Q: A histidine, one residue from the end of the chain, closes a short helix in the carbon storage regulator of Pseudomonas. What does an antibody Fv need in order to recognize this protein?

Target: MDFTTKEGNAMSHLILTRRFGQSIVINVAPGADPEQALHQLLRDGITVEINRVEHGNVRVSIDAPRTIQILQVELIHS

Starting Fv: VH: QVQLVQSGAEVKKPGSSVKVSCKASGGTSNVNAWSWVRQAPGQGLEWMGGILLNLGKINYAQKFQGRVTITADESTSTAYMELSSLRSEDTAVYYCARVVVDRDTIELIWGQGTMVTVSS VL: DIQMTQSPSTLSASVGDRVTITCRASRDIINNLAWYQQKPGKAPKLLIYLASKLASGVPSRFSGSGSGTEFTLTISSLQPDDFATYYCQQKDSYGKPTFGGGTKVEIK

A: The comparisons can suggest an answer, but every structure and outcome here is computed, with nothing measured at the bench. Each step is compared with the parent sequence, the best design up to that point. Binder residues are marked VH or VL, and numbering runs sequentially along each chain.

Q: What happens with VL Ser93→Met, in CDR-L3?

A: Predicted affinity decreases. A small hydroxyl gives way to a long nonpolar side chain, but neither design can be placed reliably on the target, so no contact explains the drop.

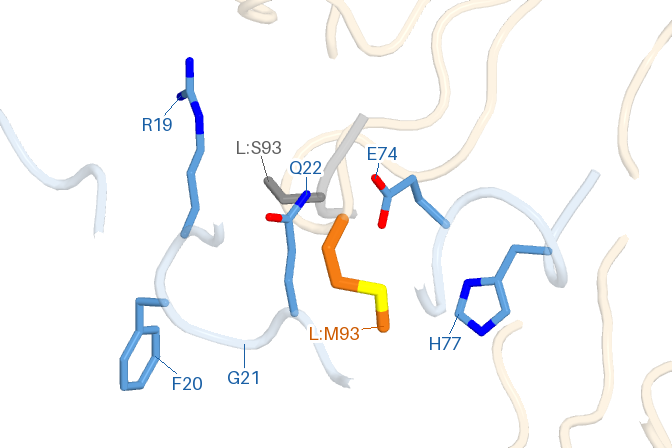
VL Ser93→Met near target Arg19, Gln22, Glu74 and His77, with the old side chain gray, the new one orange and the target's residues blue. Each close-up shows one of several predicted models, with close polar atoms joined by dashes; some don't hold up in repeat predictions, and the text doesn't count them.

Q: And VH Asp102→Thr and Arg103→Pro in CDR-H3, with VL Pro97→Val in CDR-L3?

A: This step scores below the parent sequence. It removes charges and changes where prolines stiffen the loops, and the binding position remains uncertain.

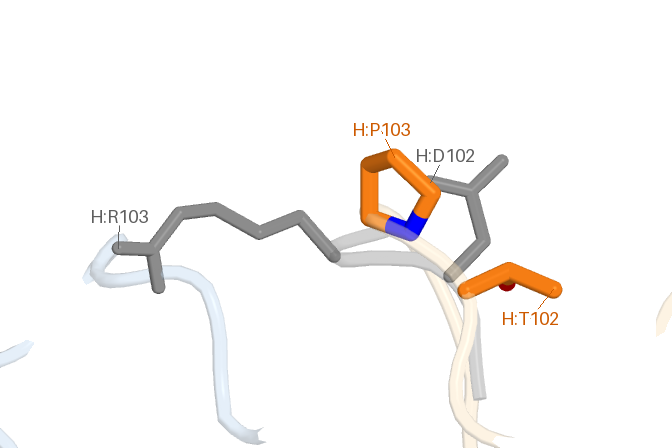
VH Asp102→Thr and Arg103→Pro, with the old binder laid onto the new pose and no target residue near enough to draw.

Q: What about VH Val31→Thr, in CDR-H1?

A: Computed binding is essentially unchanged, and the starting design stays. Threonine is about the size of valine with a hydroxyl in place of a methyl, and still no dependable pose emerges.

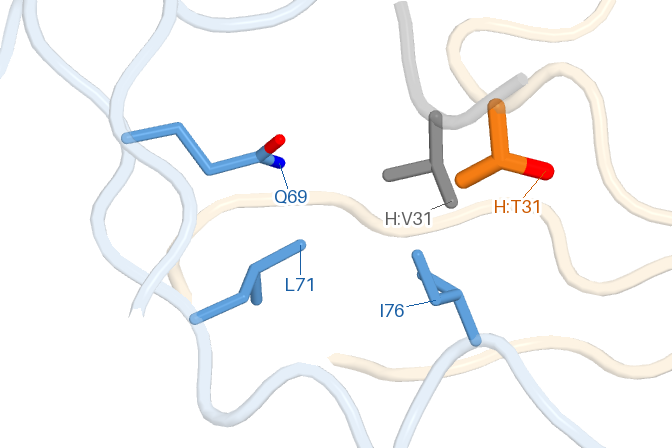
VH Val31→Thr beside target Gln69, Leu71 and Ile76.

Q: How does VL Pro97→Tyr fare?

A: It is expected to reduce affinity. With proline or an aromatic ring at this CDR-L3 position, the complex is too uncertain to show why.

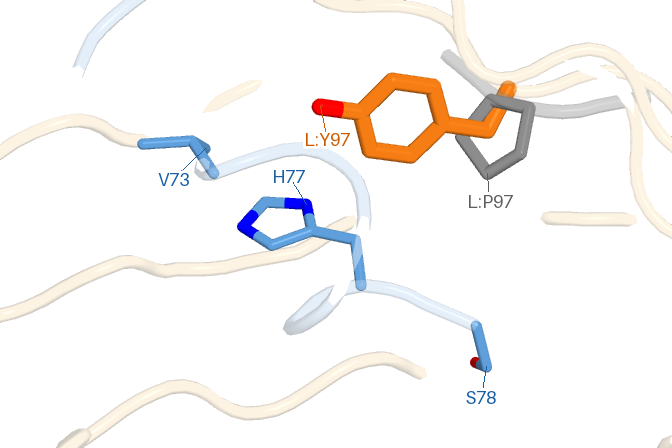
VL Pro97→Tyr with target Val73, His77 and Ser78.

Q: And VH Val31→Trp?

A: Predicted affinity increases sharply, and this becomes the parent sequence. The Fv now takes up a defined position. VH Trp31 lies against target Val25, Ile26 and Asn27 on a strand and Ile76 on the helix, and it hydrogen-bonds to target Gln69. The broad indole probably bridges a largely nonpolar surface that valine and threonine are too short to span, while its ring NH offers a hydrogen-bond donor.

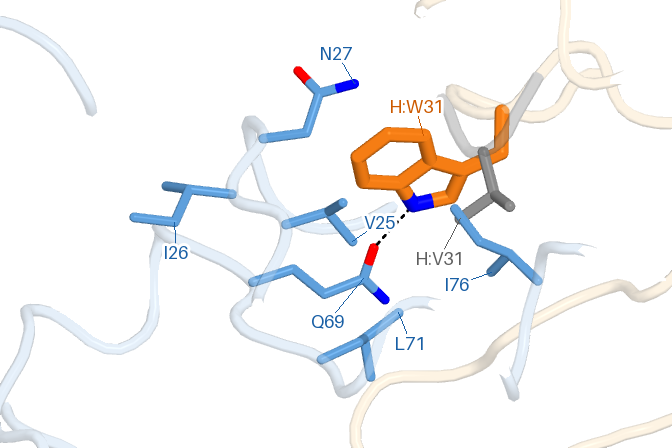
VH Val31→Trp among target Val25, Ile26, Asn27, Gln69, Leu71 and Ile76.

Q: What does VH Val99→Leu do in CDR-H3?

A: Computed binding goes down. Both side chains rest on target Ile76, so the extra carbon finds no new partner, and VL Tyr94 loses touch with target Gly21. Valine's compact shape may simply fit better.

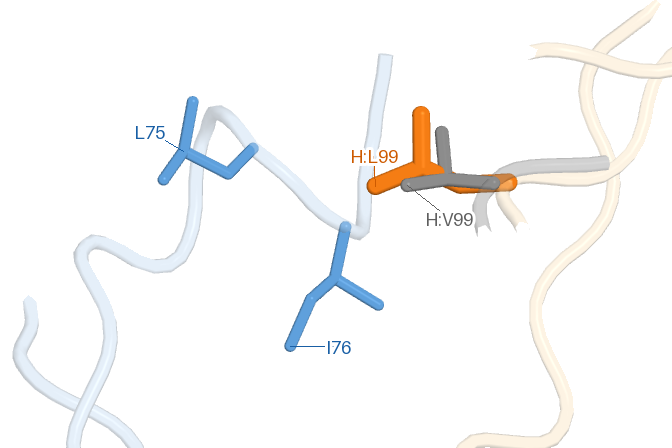
VH Val99→Leu next to target Leu75 and Ile76.

Q: Suppose VH Leu55→Phe, Arg103→Lys and Asp104→Leu come with VL Asp28→Asn?

A: Together they score below the parent sequence. In CDR-H2, VH Phe55 meets target Val25 more fully than leucine does. In CDR-L1, VL Asn28 keeps the backbone hydrogen bond to target Arg19 and adds a side-chain bond. However, VH Arg103 leans on target Arg66 and bonds to its backbone despite their like charges, whereas lysine only grazes target Pro30 and Arg66. VH position 104 has no lasting contact either way. The loss of arginine may outweigh the gains, but no swap is isolated.

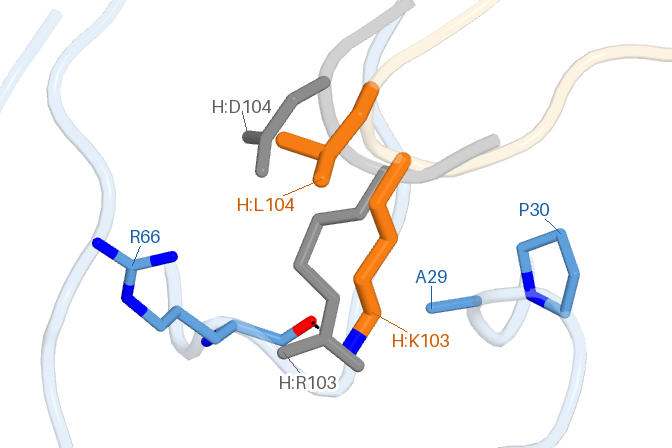
VH Arg103→Lys and Asp104→Leu near target Ala29, Pro30 and Arg66.

Q: What of VH Ser35→Lys and Leu108→Asp, with VL Asn32→Gln and Gly95→Thr?

A: Computed binding goes up, and all four swaps enter the parent sequence. In CDR-L1, VL Gln32 keeps the hydrogen bond to target Gln72, and its longer amide also reaches target Glu74. VH Lys35 touches target Ser78 more lightly than serine does, and VL Tyr94 leaves target Gly21. VH position 108 and VL position 95 make no stable contact before or after. The added bond could help, though the credit belongs to the group.

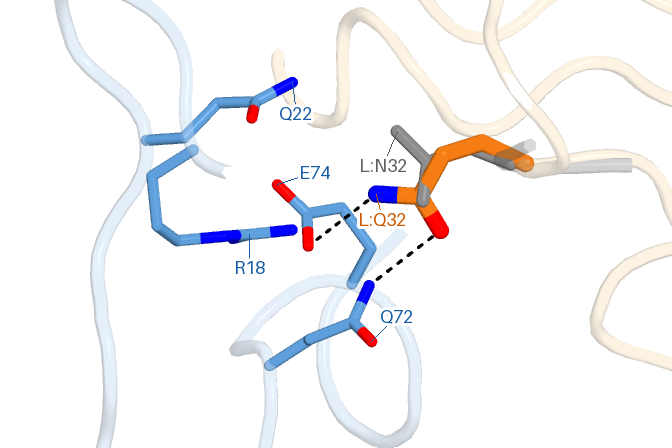
VL Asn32→Gln with target Arg18, Gln22, Gln72 and Glu74.

Q: How about VH Leu52→Gln, in CDR-H2?

A: Predicted affinity decreases steeply. Glutamine still sits against target Ile76 and His77, but VH Asn30 loses its backbone bond to target Asn27, and VH Trp47 lets go of target Ser78. New VL contacts with target Asn57, Leu75 and Ser78 do not compensate. A polar amide is probably a poor neighbour for the target's isoleucine, unsettling the VH contacts around it.

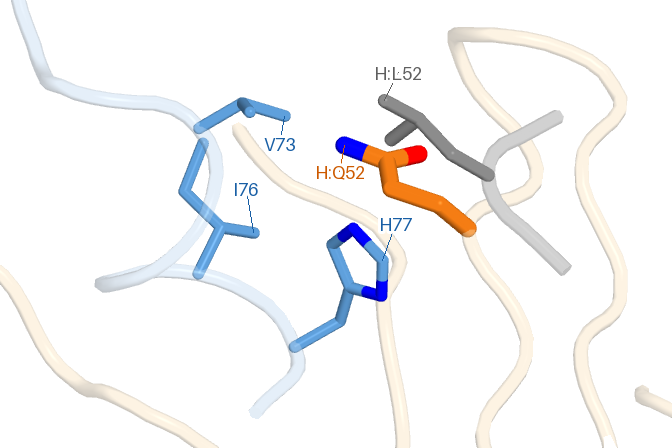
VH Leu52→Gln beside target Val73, Ile76 and His77.

Q: And VH Gly50→Arg and Ile51→Asn, with VL Lys53→Arg and Asp92→Tyr?

A: That set scores far below the parent sequence, and the Fv no longer has a reliable placement. In the parent, VL Asp92 in CDR-L3 forms a salt bridge with target Arg19 and hydrogen-bonds to target Gln22, while VL Lys53 rests on target Met1 and pairs with Asp2. VH Gly50 and Ile51 just brush target His77. Tyrosine cannot supply the aspartate's charge, and arginine may be too large for the glycine's space, but any of the four could contribute.

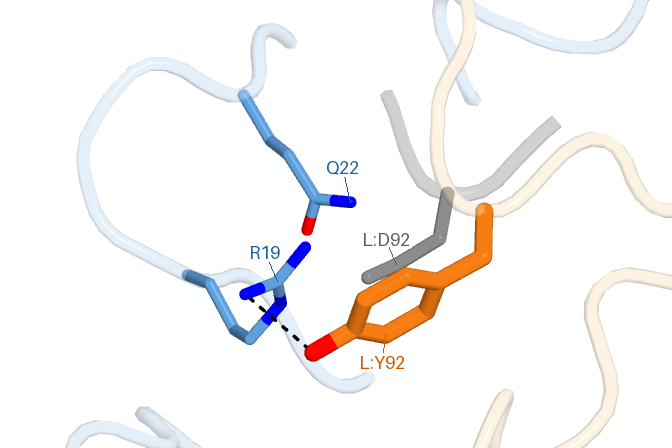
VL Asp92→Tyr with target Arg19 and Gln22.

Q: What comes of VL Tyr94→Leu, in CDR-L3?

A: Predicted affinity holds about level, so the parent sequence keeps tyrosine. The ring lies on target Val73, Glu74 and His77, whereas leucine turns to target Gly21 and Gln22. VL Arg27 also moves away from the like charge of target Arg19. This looks like an even trade.

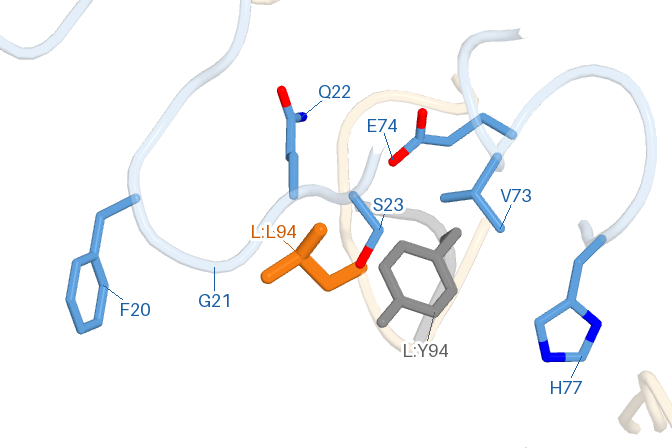
VL Tyr94→Leu among target Gly21, Gln22, Val73, Glu74 and His77.

Q: And VL Lys91→Tyr, in the same loop?

A: This swap is expected to reduce affinity greatly. Lysine contacts target Ser78, and tyrosine adds target Glu74 and Leu75, but the Fv shifts. Although VL Ile30 gains target Asn57, VH Trp31 comes away from target Ile26 and Ile76, and VH Asn30 loses its bond to target Asn27. The ring seems to gain local contact by prying CDR-H1 loose.

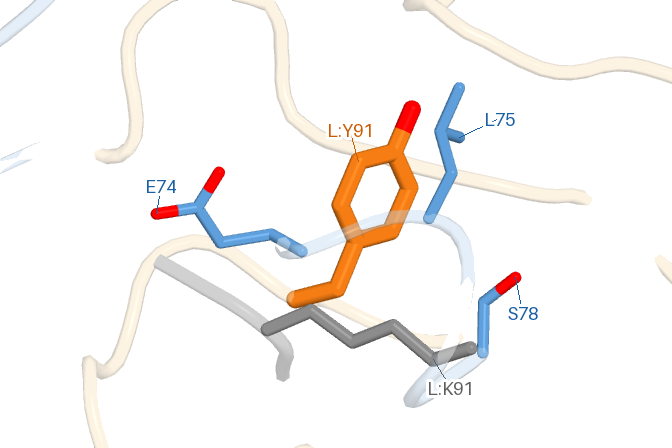
VL Lys91→Tyr beside target Glu74, Leu75 and Ser78.

Q: What about VL Gln32→Asn, Tyr94→Leu and Lys96→Asn together?

A: They are expected to enhance affinity, and the parent sequence takes all three. VL Asn32 keeps the bond to target Gln72 but not to Glu74. VL Leu94 lacks tyrosine's contact with target Val73, yet stays on Glu74 and His77 and adds a backbone bond to Ser78. VL position 96 has no persistent partner in either form.

Elsewhere, VH Asn59 settles against target His77 as VH Leu52 leaves it, and VH Val101 meets target Gln69. VL Asp28 trades its salt bridge with target Arg19 for a hydrogen bond to target Asn57. Since the leucine swap alone is neutral, the gain appears to need one or both of its companions.

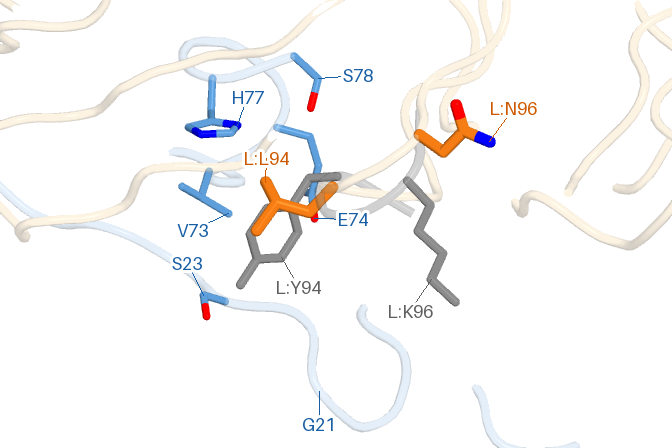
VL Tyr94→Leu and Lys96→Asn near target Val73, Glu74, His77 and Ser78.

Q: How do VH Ala33→Gly and Gly50→Tyr fare with VL Ile29→Leu and Leu50→Trp?

A: Computed binding goes down a long way. VH Tyr50 presses on target His77, VL Trp50 extends from target Leu75 to Gln72, and hydrogen bonds appear to target Glu74 and Ser78. VL position 29 still only skims target Arg19. But VH positions 33 and 52 both lose target Ile76, and VH Trp47 loses target Ser78. Uncovering that isoleucine is a plausible cause, though the blame cannot be fixed on one swap.

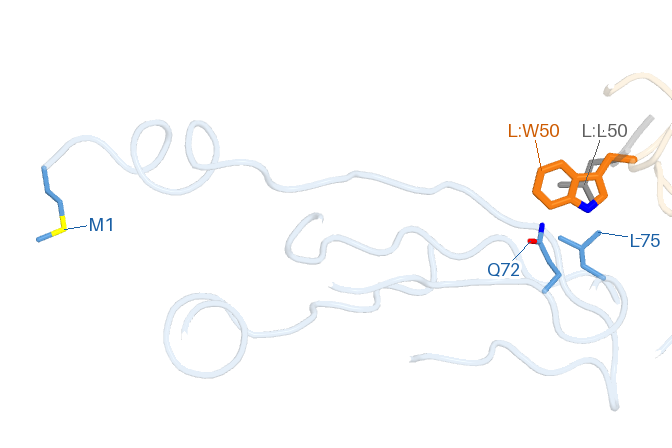
VL Leu50→Trp with target Met1, Gln72 and Leu75.

Q: And VH Leu55→Phe with VL Asn32→Met, Asp92→Pro and Ser93→Asp?

A: Predicted affinity decreases. VH Phe55 covers target Val25 as leucine does. VL Met32 touches target Gln72 and Glu74 without asparagine's hydrogen bond, VL Pro92 gives up the polar links to target Arg19 and Gln22, and VL Asp93 loses a faint contact with target Ser78. VL Asp28 regains its salt bridge, but CDR-L1 parts from target Asn57, and VH Trp47 no longer bonds to target Ser78. The combined loss of polar contacts may explain the result.

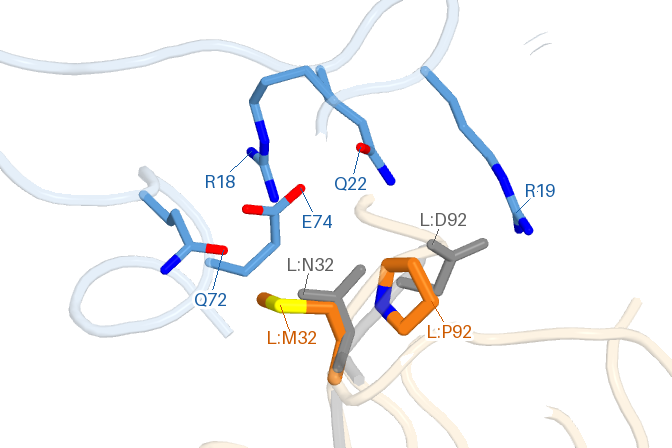
VL Asn32→Met and Asp92→Pro near target Arg19, Gln22, Gln72 and Glu74.

Q: What happens with VH Ile51→Pro and VL Tyr49→Ser, Asp92→Trp and Leu94→Ala?

A: The variant scores far below the parent sequence and has no trustworthy pose. In the parent, VH Ile51 and framework VL Tyr49 make only glancing contact, with target His77 and Leu75 respectively. Tryptophan removes the charge facing target Arg19, alanine offers less surface to target Glu74 and His77, and proline may distort CDR-H2. These effects cannot be separated.

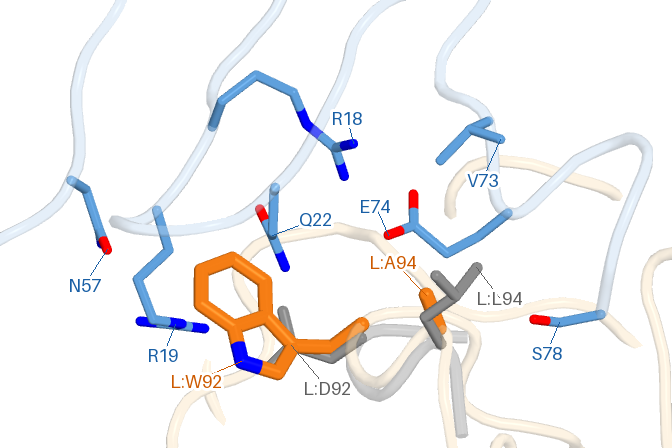
VL Asp92→Trp and Leu94→Ala, laid onto the parent's pose, with target Arg19, Gln22, Glu74 and Ser78.

Q: Which design comes out best overall?

A: The one carrying VH Trp31, Lys35 and Asp108 with VL Leu94, Thr95 and Asn96. Its predicted affinity is far above the starting design's, and its interface is modelled with moderate confidence.

Its sequence: VH: QVQLVQSGAEVKKPGSSVKVSCKASGGTSNWNAWKWVRQAPGQGLEWMGGILLNLGKINYAQKFQGRVTITADESTSTAYMELSSLRSEDTAVYYCARVVVDRDTIEDIWGQGTMVTVSS VL: DIQMTQSPSTLSASVGDRVTITCRASRDIINNLAWYQQKPGKAPKLLIYLASKLASGVPSRFSGSGSGTEFTLTISSLQPDDFATYYCQQKDSLTNPTFGGGTKVEIK

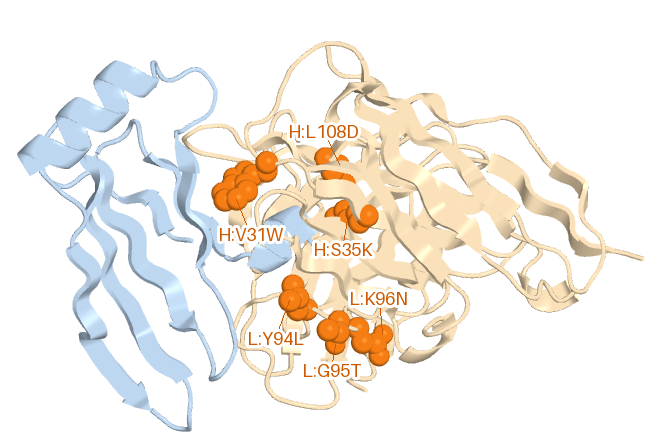
The whole final complex, with the target pale blue, the binder pale orange and the side chains that differ from the start as orange spheres.

Q: So what does this target want from a binder?

A: The predictions favor nonpolar cover for target Ile76 and the nearby strand. The clearest evidence is for a large aromatic, tryptophan, at VH position 31, supported by VH Leu52 and compact VH Val99. VH Ala33 joins that cluster, while VH Trp47 and Gly50 and VL Lys91 and Leu94 hold the target's end around His77 and Ser78.

On the polar side, they favor VL Asp92 facing target Arg19 and Gln22, and an amide at VL position 32 for target Gln72. Those preferences, like that for glycine at VH position 50, are less certain because they rest on combined swaps.

The predictions argue against glutamine at VH position 52, leucine at VH position 99 and tyrosine at VL position 91. More broadly, they disfavor added bulk that wins a local contact while loosening the VH hold on target Ile76.